# Substitutions in a nanobody against NusG

The target was transcription termination factor NusG from Thermoanaerobacterium, possibly a single domain of it: MEKWYAVQTFTNQEEKVREKLIKLGIINVAIPTTTEIITKNGKEKIKTIKKYPNYVFFKAEMTAQNWHKIKNIQEVMWFTNVDAIPAPLTNEEVLRLQLEENLKRT

The starting nanobody was: QVQLVESGGGLVQSGDSLRLSCTASGRTISNYFVGWYRQAPGKRRELVADITPNGNTLYADSVKGRFTISRDNTKDTVYLQMNSLKPEDTAVYYCNALNPLRSQSYWGKGTQVTVSS

This is the structural model for those sequences.
């Protein structure tokens, strides 16, 4: 059964990690964002900003092989002291992070 | 195991300020997402403000410009500065610490904030 997970990325690499997860067959990938109005040269622009910089969330059936492939994505950081498969997010955590609402499908 | 203790609540008048603290013991929370939530009687618990390990912040629209979340990792403490308080801010305020890489989430017991008109 598919569950939600998080990985930590290097700064500004969230979209590249999403693309690589998709290449691995993981289609449900969320990078939660919000919008902000900014002024540049006296002109208003709408800017999309990340709610949780350096994090990508995805829904997958996690196996040791899938985790190995995911942690070997160059832009994914990993913890040098821990080599365990990440635990899935609970339903409460998924709701807190609004992952189903922020899921991108096009 | 992590215990979270909120403090700084109380009874104040409209327009006043309060500063809430959420202090962790047992384990450091420097790598945790920490959020302040509030729950008024008969209502769902709602997110007020969130702060990431990197210090990025998010706010509910109802508190933007009035509330400020911050953290001091040397004290394992997260603060919520609440300015220009309104009666609508009356609630029990809870902190929650989440490490999504480990699926570890802890709640405090809450602190009451009451704002009279």
């Amino acid at each position: 059964m598919e569950k939600w997970y998080a990985v930590q990325t290097f700064t500004n690499q969230e979209e590249k990690v999403r693309e690589k997860l998709i290449k691995l067959g993981i289609i449900n990938v969320a990078i939660p964002t919000t919008t902000e109005i900014i002024t540049k040269n006296g002109k208003e622009k709408i800017k999309t900003i990340k709610k949780y910089p350096n994090y990508v969330f995805f829904k997958a059936e996690m196996t040791a092989q899938n985790w190995h492939k995911i942690k070997n994505i160059q832009e994914v950081m990993w913890f040098t002291n821990v080599d365990a498969i990440p635990a899935p997010l609970t339903n409460e955590e998924v709701l807190r992070l609004q992952l189903e609402e922020n899921l991108k499908r096009t | 195991q992590v215990q979270l203790v909120e403090s700084g609540g109380g009874l104040v008048q409209s327009g006043d300020s309060l500063r809430l603290s959420c202090t962790a013991s047992g384990r450091t929370i420097s790598n945790y997402f920490v959020g302040w939530y509030r729950q008024a009687p008969g209502k769902r618990r709602e997110l007020v403000a969130d702060i990431t390990p990197n210090g990025n912040t998010l706010y509910a629209d109802s508190v933007k410009g009035r509330f400020t979340i911050s953290r001091d990792n040397t004290k394992d403490t997260v603060y919520l500065q609440m300015n220009s308080l309104k009666p609508e801010d009356t609630a029990v305020y809870y902190c929650n610490a989440l490490n999504p890489l480990r699926s570890q989430s802890y709640w405090g017991k809450g602190t009451q904030v009451t704002v009279s008109s």

The target site combined strand residues (A6 to Q8, T34, K50, Y55, F57), loops (K51 to N54, P86 to T90, Q98) and helical E93, R96 and L97. Both chains are numbered sequentially, with no antibody scheme.

All structures and binding outcomes here were computed, and none was measured experimentally. Each step modified the incumbent, the best design so far, and was compared with it. Initially that was the starting nanobody, which had no reliable pose.

## Step 1: G35->S, A97->D, R102->T

Computed binding went down with these substitutions in CDR1 (35) and CDR3 (97, 102). Neither version docked convincingly, so contacts could not explain the decline.

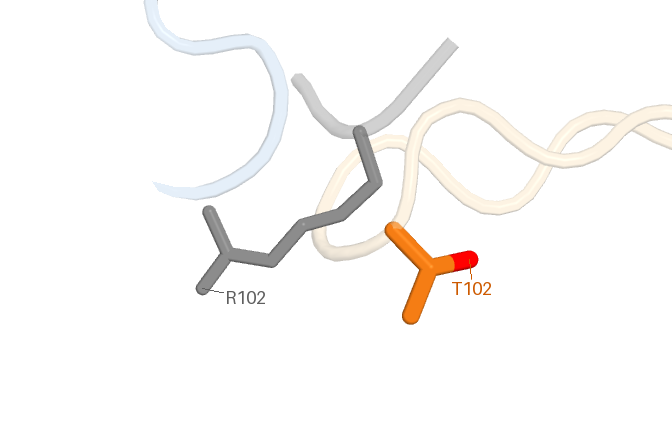
R102->T, with the old binder laid onto the new pose and no target residue near enough to draw (close-ups show old side chains gray, new ones orange and target residues blue). Dashes in these pictures mark polar contacts in a single prediction; the text counts only contacts that most of the models share.

## Step 2: S103->D

Predicted affinity was lower with S103->D in CDR3. It added a negative charge, but without a trustworthy pose before or after, the cause stayed unclear.

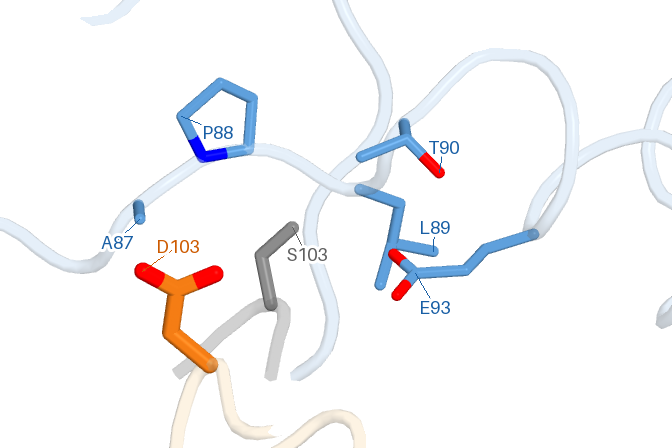
S103->D with target A87 to T90 and E93.

## Step 3: S105->T

S105->T in CDR3 was predicted to boost binding greatly and became the incumbent. A well-defined pose appeared, with T105 hydrogen-bonding to target E93 and packing against it. Threonine keeps serine's hydroxyl and adds a methyl branch, which may have steadied the loop as well as adding contact.

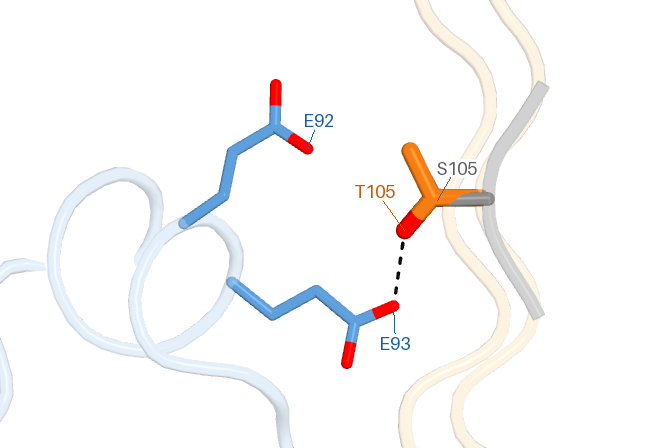
S105->T with target E92 and E93.

## Step 4: N31->M

N31->M in CDR1 left computed binding about level, so the incumbent stayed. Asparagine had grazed target Y55, and methionine only brushed Q8 and Y55. Elsewhere, binder N56 lost its hydrogen bond to the target's K50 backbone.

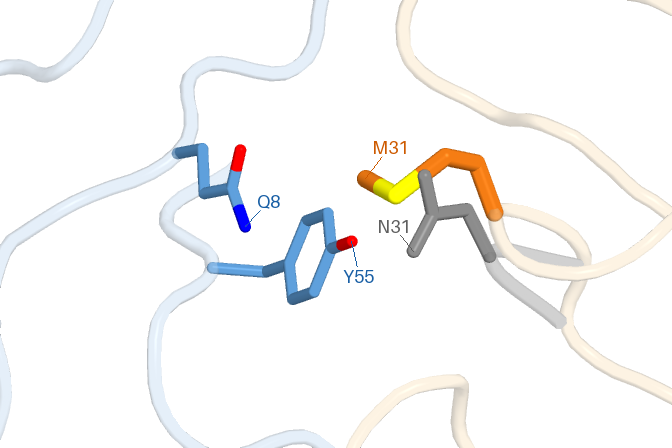
N31->M with target Q8 and Y55.

## Step 5: D50->N, L98->N, S103->V

This trio was predicted to bind far more weakly, and the pose became unreliable. In CDR2, D50 had formed a salt bridge with target R96, which neutral asparagine cannot do. In CDR3, L98 had rested against target E93, R96 and L97. S103 had packed against target A87 and hydrogen-bonded to E93 and the P88 backbone. Any of these changes could have been responsible.

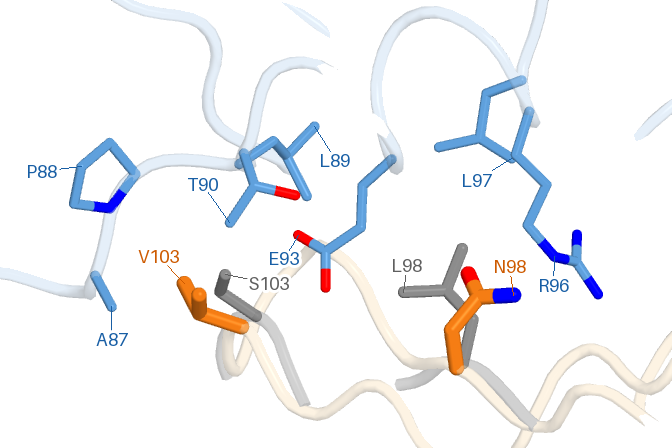
S103->V and L98->N laid onto the earlier pose, with target A87 to T90, E93, R96 and L97.

## Step 6: S103->G

Computed binding fell sharply with S103->G alone, leaving no dependable pose. Glycine removes the hydroxyl and loosens the backbone, so the result suggested that serine helped anchor CDR3 between target P88 and E93.

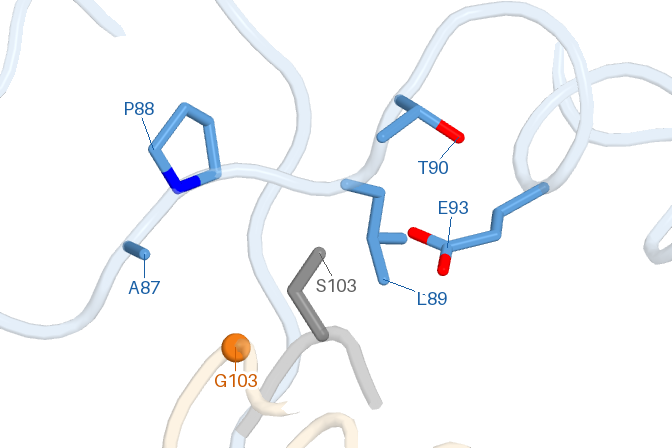
S103->G with target A87 to T90 and E93.

## Step 7: F33->Y, P53->A, S103->G

These three came out far behind in the prediction, with no settled pose. F33 in CDR1 had contacted target Y52, Y55 and L97, with a backbone hydrogen bond to R96. Binder P53 in CDR2 had only skimmed target Y55. Since S103->G was already so damaging alone, little could be learned about the other two.

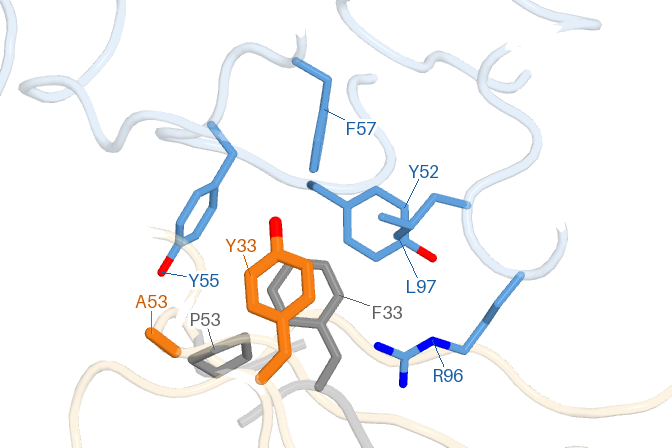
F33->Y and P53->A with target Y52, Y55, F57, R96 and L97.

## Step 8: N56->Y

Predicted affinity was much lower with N56->Y in CDR2. Asparagine had hydrogen-bonded to the target's K50 backbone and packed against its P53, whereas tyrosine found no stable contact. Binder T105 also lost its packing on target E93, and binder W107 its hydrogen bond to E92. In this background, the bulky ring apparently disturbed the wider fit.

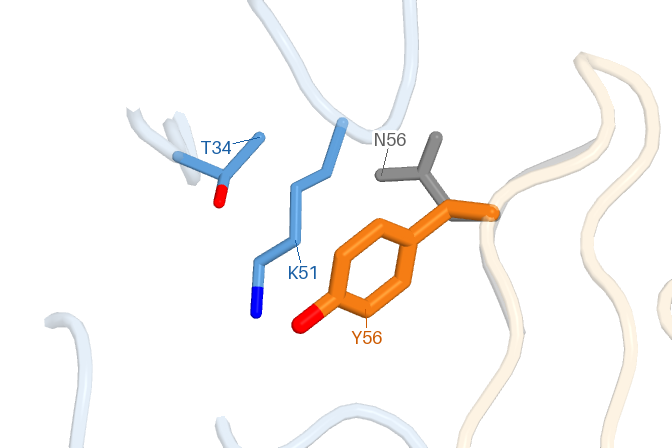
N56->Y with target T34 and K51, the old binder laid onto the new pose.

## Step 9: N31->M, F33->L, N56->Y

Together, these substitutions were predicted to bind more tightly, and all three entered the incumbent. M31 now packed against target Q8 and Y55, with a backbone hydrogen bond to Y55. L33 lay against target R96 and L97, giving up phenylalanine's tyrosine contacts and backbone hydrogen bond. Y56 traded asparagine's contacts for packing on target T34 and K51.

Binder Y37 and D50 gained packing on target R96, and binder T52 a hydrogen bond to the K51 backbone. Binder L58 lost its packing on target K51 and Y52, as did L98 on R96.

Alone, N31->M had been neutral and N56->Y harmful in the prediction. Perhaps the smaller L33 let the loops reseat so that both could engage, but F33->L was never tried separately.

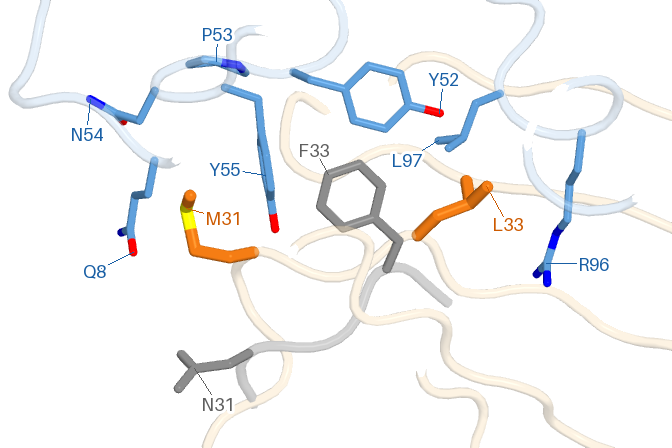
F33->L and N31->M with target Q8, Y52 to Y55, R96 and L97.

## Step 10: M31->H

M31->H was predicted to diminish binding substantially. Histidine kept only a glancing contact with target Y55, losing Q8 and the backbone hydrogen bond. Binder P53 also came off target Y52, and P100 off L97. A rigid, polar ring probably fitted this spot less well than flexible methionine.

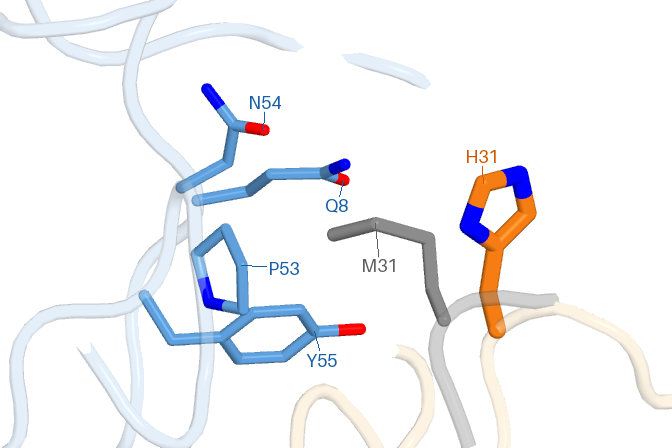
M31->H with target Q8, P53, N54 and Y55.

## Step 11: Y56->E, P100->V, S103->I

Computed binding dropped steeply with this set, and no credible pose remained. It replaced the Y56 ring beside target T34 and K51, the CDR3 proline lying against target Y55, F57 and L97, and the hydrogen-bonding S103. Their separate costs could not be read from this step.

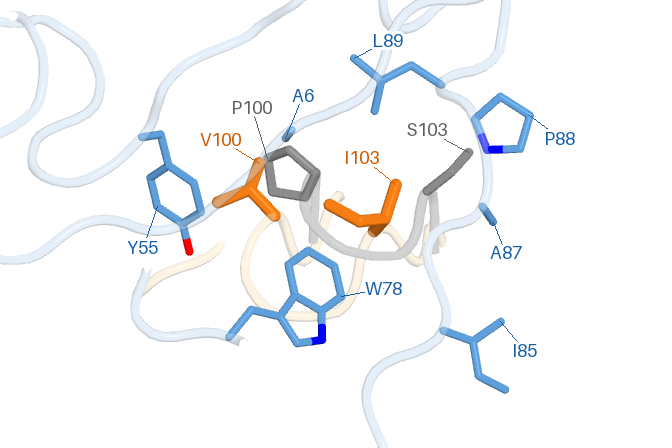
S103->I and P100->V with target A6, Y55, W78, I85 and A87 to L89.

## Step 12: M31->D

With M31->D, predicted affinity was far lower and the docking became uncertain. Aspartate is short and costly to strip of water, so it was probably a poor replacement for methionine against target Q8 and Y55.

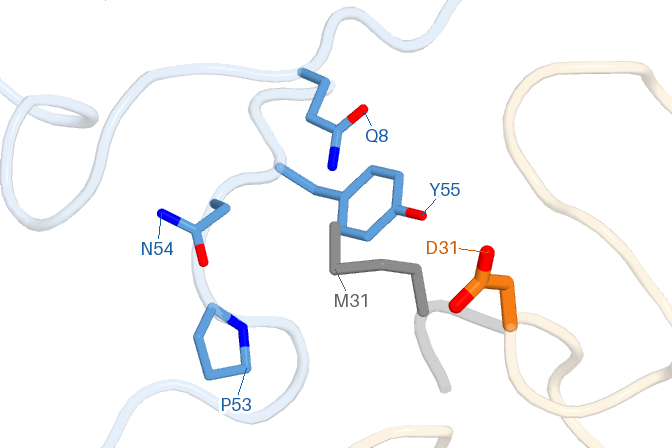
M31->D with target Q8, P53, N54 and Y55.

## Step 13: D50->S, L98->F, T105->I

This combination finished well behind in the prediction and lacked a reliable pose. Serine removed the charge pairing with target R96, and phenylalanine put a larger ring where L98 had met target E93 and L97. Isoleucine removed the hydroxyl of T105, which by then only grazed E93. No single cause was isolated.

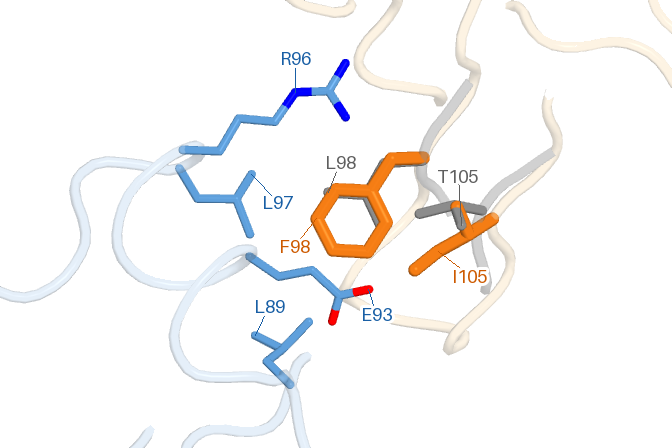
L98->F and T105->I laid onto the earlier pose, with target L89, E93, R96 and L97.

## Step 14: N54->S

Computed binding went up with N54->S in CDR2, giving a new incumbent. Serine kept asparagine's packing against target K51 and P53 and its hydrogen bond to the K50 backbone, and added another to the K51 backbone. The shorter side chain plausibly let the two loops meet more closely.

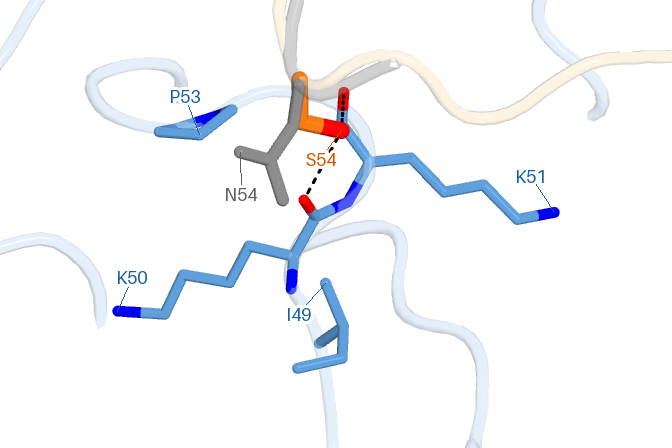
N54->S with target I49, K50, K51 and P53.

## Step 15: S103->I

S103->I was predicted to bind much more weakly, with no clear pose. Serine had nestled against target A87 and L89 while hydrogen-bonding to E93 and the P88 backbone. Isoleucine is bulkier and glycine smaller, but both lack the hydroxyl, pointing to it as the likely requirement.

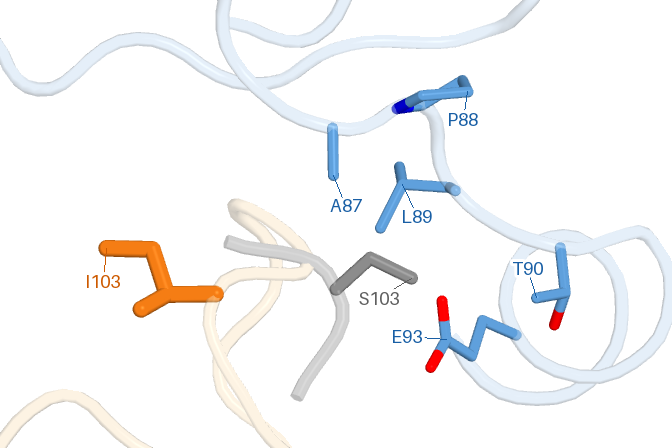
S103->I laid onto the earlier pose, with target A87 to T90 and E93.

## Step 16: M31->N

Restoring asparagine with M31->N sent computed binding far down. The backbone hydrogen bond to target Y55 survived, but packing against Q8 and Y55 vanished. Methionine, neutral in step 4, thus appeared to matter once the surrounding interface had changed.

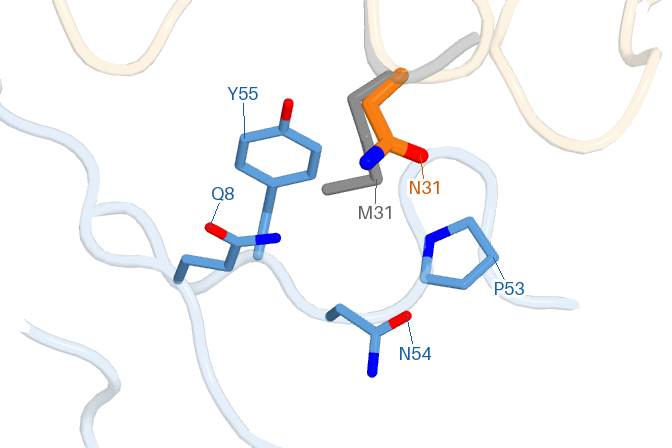
M31->N with target Q8, P53, N54 and Y55.

## Step 17: L58->I, N96->K, P100->E

Predicted affinity was much lower for these three, and the pose could not be trusted. L58 in CDR2 had barely reached target Q98. In CDR3, lysine placed a positive charge where N96 had hydrogen-bonded to target R96, and glutamate a negative one where P100 had met target Y55, F57 and L97. Either mismatch was plausible, but neither was isolated.

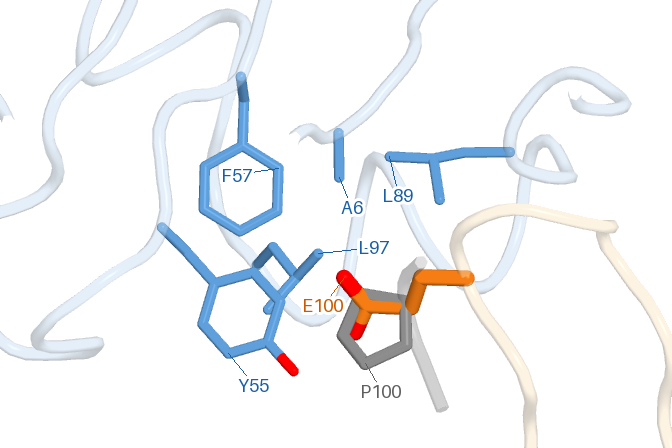
P100->E with target A6, Y55, F57, L89 and L97.

## What the predictions favor

The best design came from step 14 and carried N31->M, F33->L, N54->S, N56->Y and S105->T. It had a well-defined modelled interface and was predicted to bind far more tightly than the start.

Its sequence was: QVQLVESGGGLVQSGDSLRLSCTASGRTISMYLVGWYRQAPGKRRELVADITPSGYTLYADSVKGRFTISRDNTKDTVYLQMNSLKPEDTAVYYCNALNPLRSQTYWGKGTQVTVSS

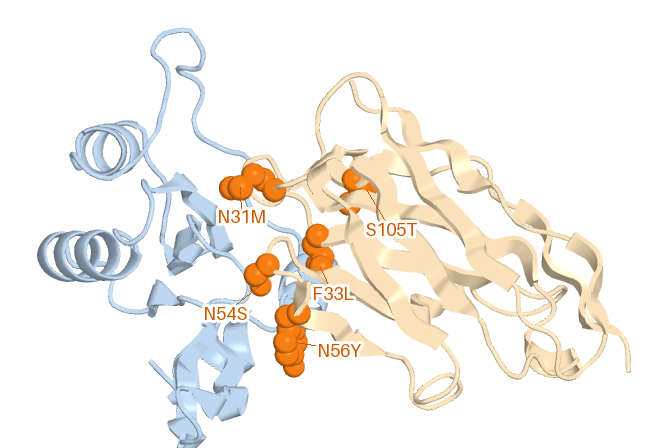
The final complex, with the target pale blue, the binder pale orange and side chains that differ from the start as orange spheres.

The predictions most directly favored small hydroxyl side chains at binder 103, beside target P88 and E93, and at 54, against the target's K50 and K51 backbone. They also favored methionine at 31 against target Q8 and Y55, and threonine at 105, though its direct contact faded. Y56 was favored only alongside M31 and L33.

Other preferences rested on contacts and combined substitutions. Target R96 was met by acidic D50, polar N96 and packing from L33 and Y37. Nonpolar L98, P100 and L101 covered the target surface around L97, Y55, F57 and A6 to Q8.

The predictions argued against replacing S103, putting polar or charged residues at 31 in the final interface, and introducing Y56 alone. Less certainly, they discouraged removing the D50 charge or adding charges at binder 96 and 100.